Redesigning a minibinder for a Lokiarchaeota Roadblock/LAMTOR2 protein

The target, a Roadblock/LAMTOR2 domain-containing protein from a Candidatus Lokiarchaeota archaeon: MSSNKSQNIPDYEKLSDILIEIKKEGKFSGVFLSYLDGRLLIKETQENYNLKDFIPMIASVLKSADGLGKTIGGRKLNKIIAQLEDISLMILRNNERNMFLTLIINEFSRVNSVLDNINIYFKKINQYC

The starting binder, 76 residues long: VRLRFRLYFKNDDGDEQVIEIDARAKPAAGRYRDEDATEYEDEEEEGERPSLRAQFAKYLVRLLLEELREFRRRSQ

This is the structural model for those sequences.
């Protein structure tokens, strides 16, 4: 069986480079790329964050929210901003690949810079998965 | 401690609607502050009957709060 050049086989090195670029531009504490089925694909962080149990919950919330979105004009949950005491998270859904980014926000982060470029980042990610 | 969520819903036309949920995570102290000081509670108080939309959003927030609380405990 020859290798499949479709988007089902991730290029982890290229994806890592993209996540590093996102982390650097936004000055995030961590950047995580995950499938909507709850599997962590790749992460870029130097902090010891244990997101293994959290990622599946985020995926569940995103998928469960599709039911709510249908009742408000056929919308999908695309972005979540969560603030918990001294930690902020931003979750950005990539509907084209059934993936999402989780961004750990700190006091130095530049959230708007990354949001302005998010479509570019998703296009890059889509090339390698 | 105050927990805040903003849920951004977007359709195919790019039309966006935001649901904001404020939730108070209280330790075992319960919800009784001083009775004079707690005559209003924002996220528990609803001036109109809850819609299906509001009920579902509360369910999602409850799920999110439970998992985020566990996440924070383990990361410390």
């Amino acid at each position: 069986m020859s290798s499949n050049k479709s988007q089902n086989i991730p290029d982890y090195e290229k994806l890592s480079d993209i996540l590093i670029e996102i982390k650097k531009e936004g000055k995030f504490s961590g950047v995580f790329l995950s499938y909507l089925d709850g599997r962590l694909l790749i992460k870029e962080t130097q902090e010891n964050y244990n997101l293994k149990d959290f990622i599946p919950m985020i995926a569940s919330v995103l998928k469960s929210a599709d039911g709510l979105g249908k009742t408000i004009g056929g919308r999908k949950l695309n972005k979540i901003i969560a603030q918990l005491e001294d930690i902020s998270l931003m979750i950005l859904r990539n509907n084209e690949r059934n993936m999402f980014l989780t961004l750990i926000i700190n006091e130095f982060s530049r959230v708007n810079s990354v949001l302005d470029n998010i479509n570019i980042y998703f296009k890059k990610i889509n090339q390698y998965c | 401690v105050r927990l805040r969520f903003r849920l951004y819903f977007k359709n195919d036309d790019g039309d966006e609607q935001v649901i904001e949920i404020d939730a108070r995570a209280k330790p075992a102290a319960g919800r009784y502050r001083d009775e004079d000081a707690t005559e209003y509670e924002d996220e528990e108080e609803e001036g109109e009957r809850p819609s299906l939309r509001a009920q579902f959003a509360k369910y999602l927030v409850r799920l999110l709060l439970e998992e985020l609380r566990e996440f924070r405990r383990r990361s410390q």

The site has two parts. The binder's first strand pairs with a target strand running from Lys76 to Gln83. Alongside, the binder's second helix lies against a largely nonpolar target surface that includes Phe54, Met57, Val61, Ala65 and Leu68.

All structures and binding changes here are computed by modelling each variant, and none is measured. Each mutant is made from and compared with the reference, the best design up to that point. Replacements are always in the binder.

Does V1M make the binder bind the target better? Prediction: No, binding stays about the same. Val1 opens the binder's first strand and rests against target Glu85, and methionine does likewise. A longer nonpolar side chain seems to gain little beside this charged loop residue, so Val1 stays.

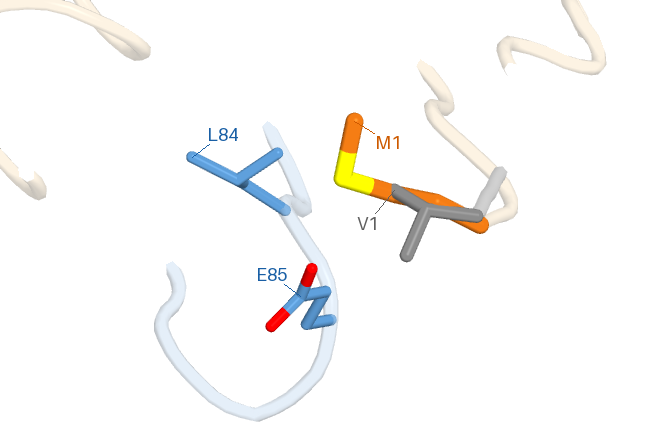
V1M beside target Leu84 and Glu85, with the old side chain in gray, the new one in orange and target residues in blue. Here and below, any dashes link polar atoms that lie close in one sampled model; a bond that most other predictions lack is treated as absent in the text.

What would you expect F9D to do to the strength of binding, if anything? Prediction: Probably weaken it greatly. Phe9, on the binder's first strand, sits among target Ala65, Leu68, Gly69, Ile72, Arg75, Lys76 and Leu77. With aspartate, the model cannot place the binder reliably. The likely reason is that a small, charged group neither fills this largely nonpolar pocket nor gives up its water easily. Phe9 stays.

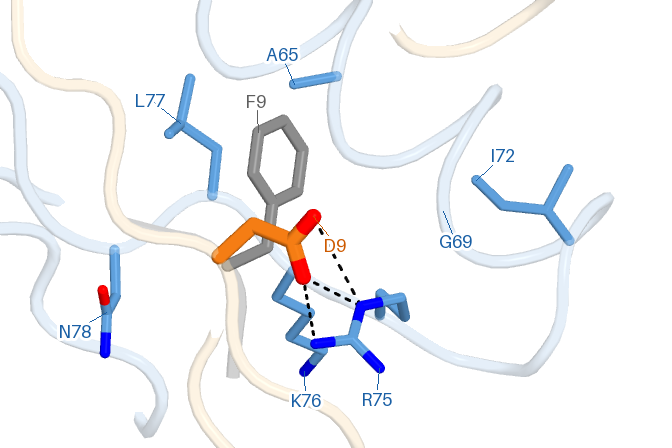
F9D among target Ala65, Gly69, Ile72, Arg75 and Leu77.

Does binding rise after F56Y? Prediction: No, it stays roughly flat. Phe56, in the binder's second helix, touches target Ser64, Ala65 and Leu68. With tyrosine the binder shifts, and the ring meets target Leu84 and Ile87 instead. Binder Arg53 leaves target Leu68 and Ile72 and forms a salt bridge with target Glu47. The gains and losses appear to cancel, and the reference is unchanged.

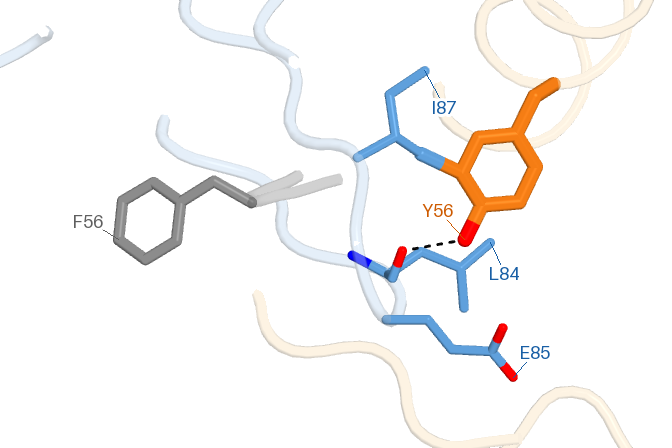
F56Y near target Leu84, Glu85 and Ile87, with the old binder laid onto the new pose.

Would F71L be a gain or a loss for binding? Prediction: A gain. Near the end of the binder's second helix, Phe71 lies against target Asn50 and Leu51, whereas leucine reaches target Tyr49 and Ile87. Binder Arg2 adds backbone hydrogen bonding with target Glu85, and binder Ile19 meets target Leu68, although binder Arg53 and Phe56 give up some packing. The smaller, branched side chain may let the helix settle better while extending the strand pairing. This mutant becomes the reference.

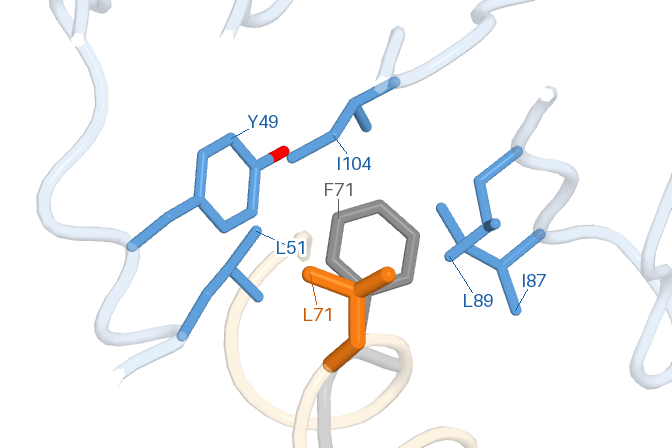
F71L near target Tyr49, Leu51 and Ile87, with the old binder laid onto the new pose.

Does R49L improve binding? Prediction: No, it binds worse. Arg49 sits in a binder loop and has no lasting contact with the target, and leucine only grazes target Thr71. The contacts that binder Arg2 and Ile19 had just acquired disappear, as does that between binder Gln17 and target Ile72. Local contacts do not explain the decline, which may come from a change in how the loop positions the binder. Arg49 stays.

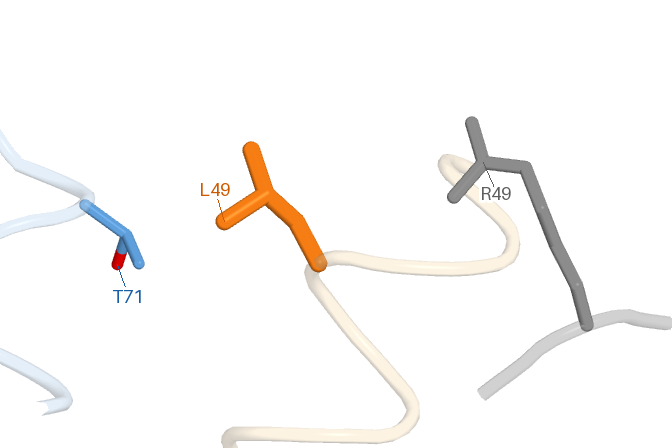
R49L near target Thr71, with the old binder laid onto the new pose.

How would you expect L7P to affect binding? Prediction: Probably weaken it severely. Leu7 lies in the middle of the binder's pairing strand, against target Leu77 and Ile80. The proline mutant has no dependable bound position. Proline lacks a backbone NH and bends strands, so it probably disturbs the pairing on either side while also removing leucine's nonpolar packing. Leu7 stays.

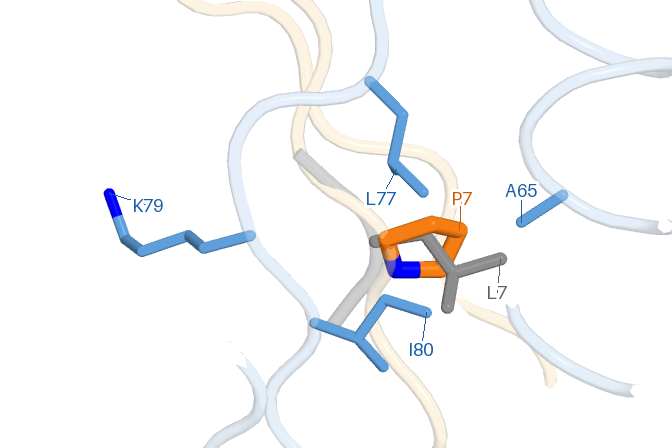
L7P near target Ala65, Leu77, Lys79 and Ile80.

Does binding rise after K10Q+N11E+R72K? Prediction: No, it falls sharply. At the end of the binder's first strand, Lys10 pairs through its backbone with target Lys76, and Asn11 leans on target Arg75. In the helix, binder Arg72 touches target Leu84, Glu85 and Ile87 and forms a salt bridge with target Asp86. The model finds no convincing complex for the mutant. Disturbing both ends of the interface may be too much, but no single replacement can be blamed, and none is kept.

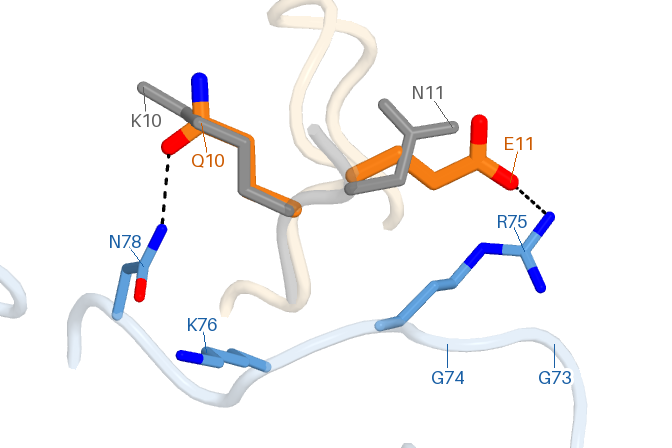
K10Q and N11E near target Arg75, Lys76 and Asn78.

Is E67D a gain or a loss for binding? Prediction: A loss. Glu67, in the binder's second helix, lies against target Phe54 and Met57, though close to the like charge of target Asp53. Aspartate makes no steady contact, and binder Val1 also parts from target Glu85. Glutamate's extra methylene probably provides useful reach, and aspartate is also less comfortable in a helix. Glu67 stays.

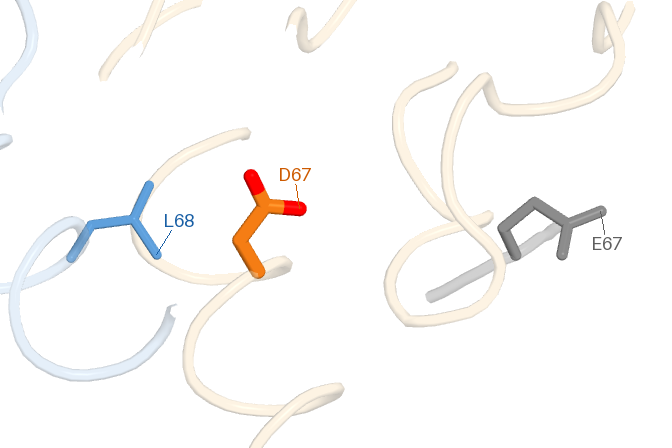
E67D with target Leu68, the old binder laid onto the new pose.

Does R6E+D12P+F56Q make the binder bind better? Prediction: Yes, binding goes up. On the binder's first strand, Glu6 keeps the backbone pairing that Arg6 had with target Ile81. Binder position 12, in a loop, stays clear of the target as either residue. The visible change is in the helix, where Phe56 lay on target Ala65 and Leu68 and Gln56 now meets target Ile87.

The binder shifts, bringing its Pro50 against target Leu51 and its Ser51 into hydrogen bonding with target Glu47, while its Arg2, Gln17 and Ile19 lose contacts. The new seating may account for the gain. F56Y also shifted the binder without improving it, however, so the credit belongs to the combination. This mutant becomes the reference.

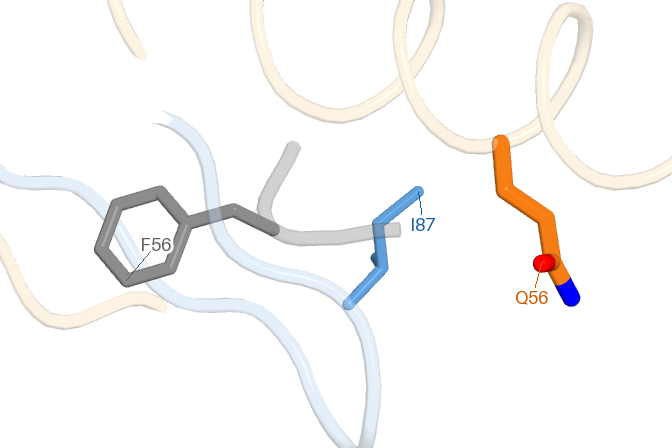
F56Q beside target Ile87, with the old binder laid onto the new pose.

What, if anything, would R72Y do to binding? Prediction: Probably nothing. In the new arrangement, binder Arg72 lies against target Gly67, having left the salt bridge it made earlier. Tyrosine keeps that contact and adds target Thr71. This end of the helix seems to accept either large side chain, and Arg72 stays.

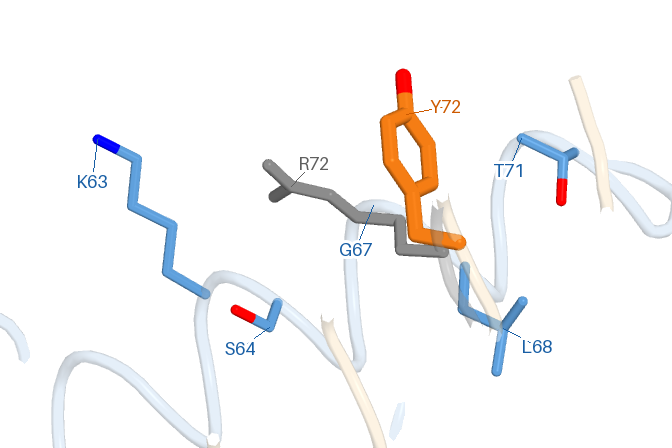
R72Y near target Ser64, Gly67, Leu68 and Thr71.

Does binding rise after F9E? Prediction: No, it falls steeply. Despite the shift, binder Phe9 still occupies the pocket around target Ala65, Leu68, Gly69, Ile72, Arg75 and Leu77. Glutamate, like aspartate before it, leaves the binder without a reliable placement. Neither extra length nor the nearby positive charge of target Arg75 appears to compensate for trading the ring for an acid. Phe9 stays.

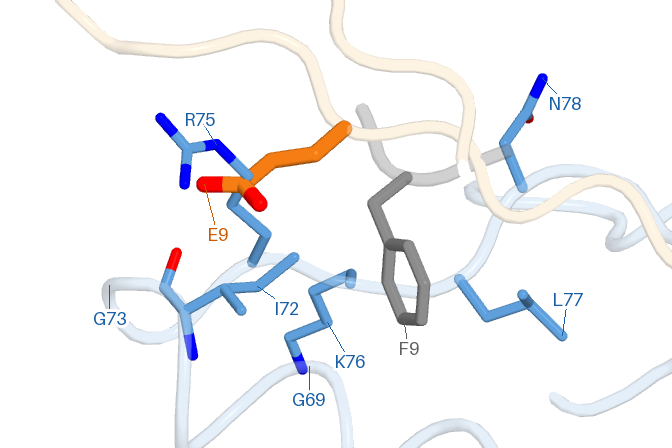
F9E near target Gly69, Ile72, Arg75 and Leu77, with the mutant laid onto the earlier design's pose.

Would L60F be a gain or a loss? Prediction: A loss. Leu60, in the binder's second helix, now nestles among target Ala82, Gln83, Leu84, Ile87 and Leu89. Phenylalanine's steady contact is with target Ser88 instead, and binder Leu63 loses target Leu84. A new salt bridge between binder Lys58 and target Asp53 does not make up for this. The rigid ring probably suits the hollow less well than leucine, which stays.

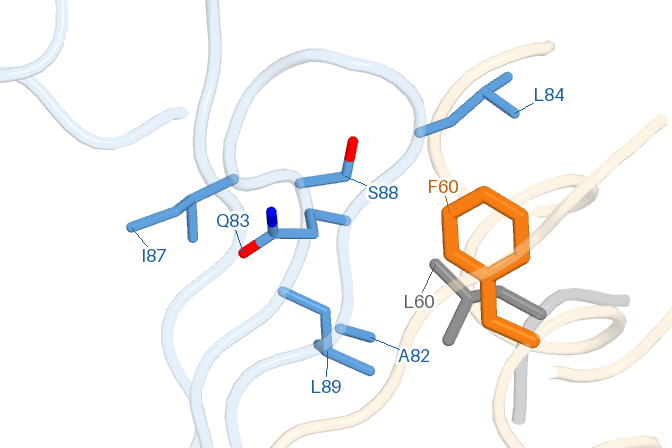
L60F among target Ala82, Leu84, Ile87, Ser88 and Leu89.

Does P50R+A54G+R62L improve binding? Prediction: No, it binds much worse. Binder Pro50, in the loop before the second helix, rests on target Leu51, and binder Ala54, early in that helix, rests on target Tyr49. Arginine and glycine only brush this region, and binder Ser51 loses its hydrogen bonds to target Glu47 and Asn48. Binder Leu62 touches target Met57 just as Arg62 did. Removing proline and introducing glycine may loosen the start of the helix, though the replacements are not tested separately. None is kept.

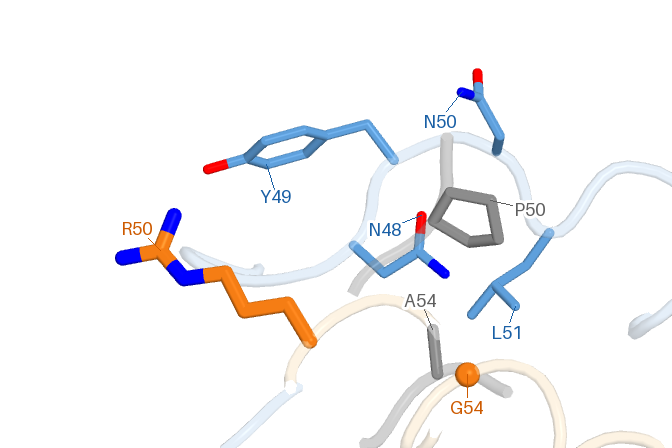
A54G and P50R near target Asn48, Tyr49, Asn50 and Leu51.

What would you expect of E16N+E48D+L71I? Prediction: Probably no real change in binding. Glu16, on the binder's second strand, hydrogen bonds to target Asn78, and Asn16 does not. Binder loop residue Glu48 hydrogen bonds to target Asn50, whereas the shorter Asp48 only skims target Asn48. Binder Ile71 sits more firmly on target Leu68 than Leu71 does. Either these peripheral contacts matter little or the changes offset each other. The reference is unchanged.

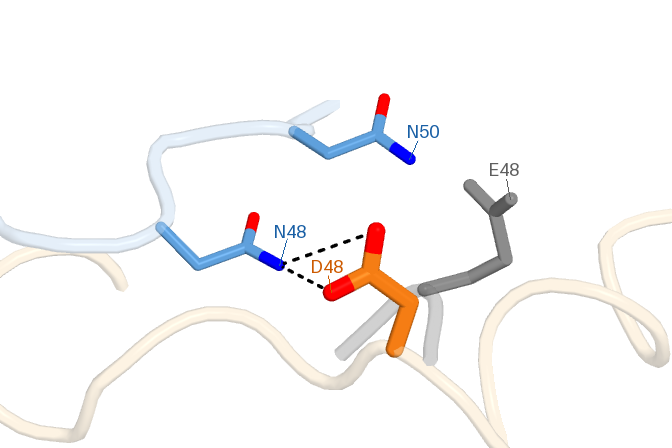
E48D near target Asn48 and Asn50.

Does binding rise after K10T? Prediction: Yes, it rises. Binder Thr10 preserves the backbone pairing with target Lys76, and it hydrogen bonds to target Asn78, which lysine merely touched. Elsewhere, binder Glu48 gains a hydrogen bond to target Asn48, and binder Phe9 loses touch with target Ile72. Threonine favors strands, carries a well-placed hydroxyl and removes a positive charge beside target Lys76, any of which could help. This mutant becomes the reference.

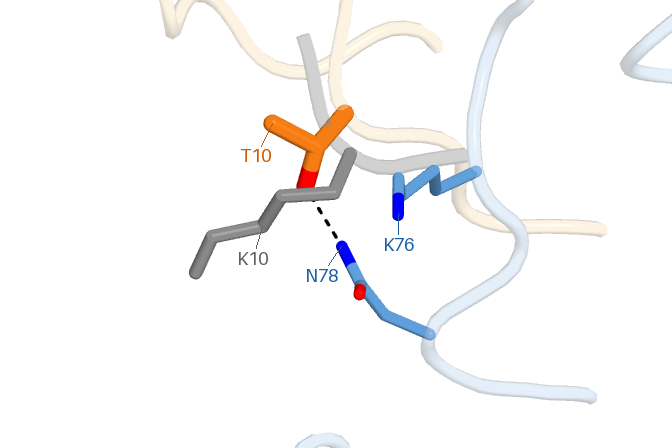
K10T beside target Lys76 and Asn78.

Would Y40F+K58Y+L60F be a gain or a loss for binding? Prediction: A large loss. Position 40, in the binder's first helix, has no steady target contact either way. Binder Lys58 lies on target Leu51 and Phe54 and hydrogen bonds to the backbone of target Lys52. Tyrosine loses that bond but also touches target Asp53 and Met57. Binder Phe60 keeps leucine's neighbors this time and adds target Ser88.

Despite this broader packing, binder Arg53 loses its hydrogen bond to target Ser29 and its salt bridge with target Glu47. The added bulk may push the helix out of position. L60F was unfavorable alone and probably contributes, but the shares are unknown. None of these replacements is kept.

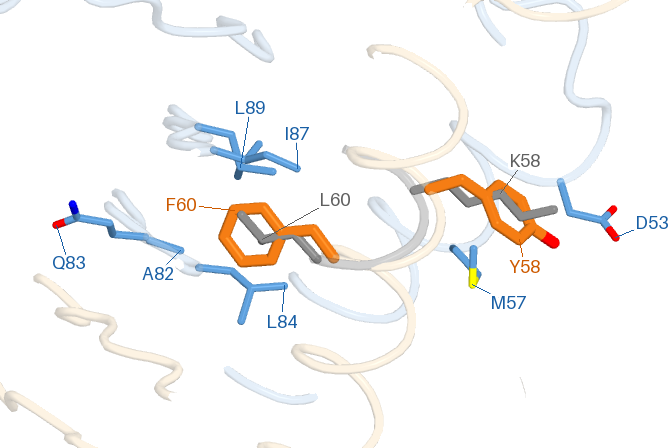
L60F and K58Y near target Asp53, Met57, Leu84, Ile87 and Leu89.

The best design overall carries R6E+K10T+D12P+F56Q+F71L. It has a confidently modelled interface and is predicted to bind far better than the starting binder.

Its sequence: VRLRFELYFTNPDGDEQVIEIDARAKPAAGRYRDEDATEYEDEEEEGERPSLRAQQAKYLVRLLLEELRELRRRSQ

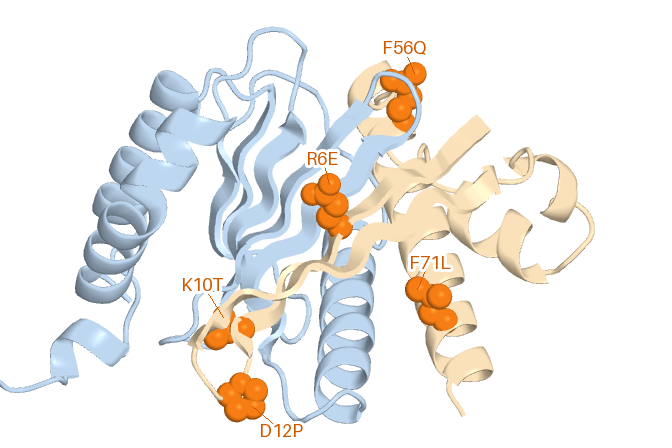
The whole final complex, with the target in pale blue, the binder in pale orange and side chains that differ from the start as orange spheres.

For this target, the predictions favor an unbroken binder strand paired along target Lys76 to Gln83, with nonpolar side chains facing inward. Binder Leu7 covers target Leu77 and Ile80, and the ring of binder Phe9 fills the pocket by target Gly69, Arg75 and Leu77. Proline at binder position 7 and acids at position 9 are strongly disfavored. At position 10, threonine is preferred to lysine and offers a hydrogen bond to target Asn78.

In the binder's helix, the predictions favor leucine over phenylalanine at position 60, against target Ala82, Leu84, Ile87 and Leu89. Binder Val61, Leu64, Leu65 and Leu68 cover the nonpolar surface from target Met57 to Ala65, although they are not varied here. Leu71 and Glu67 outdo phenylalanine and aspartate, respectively, in the earlier arrangement, while Gln56 is supported only together with Glu6 and Pro12.

The favored design also fastens the start of that helix, with binder Pro50 and Ala54 on target Leu51 and Tyr49, and binder Ser51 and Arg53 bonded to target Glu47. Combinations that detach this region are predicted to bind much worse, even when they add packing elsewhere. Binder positions 1 and 72 appear more forgiving.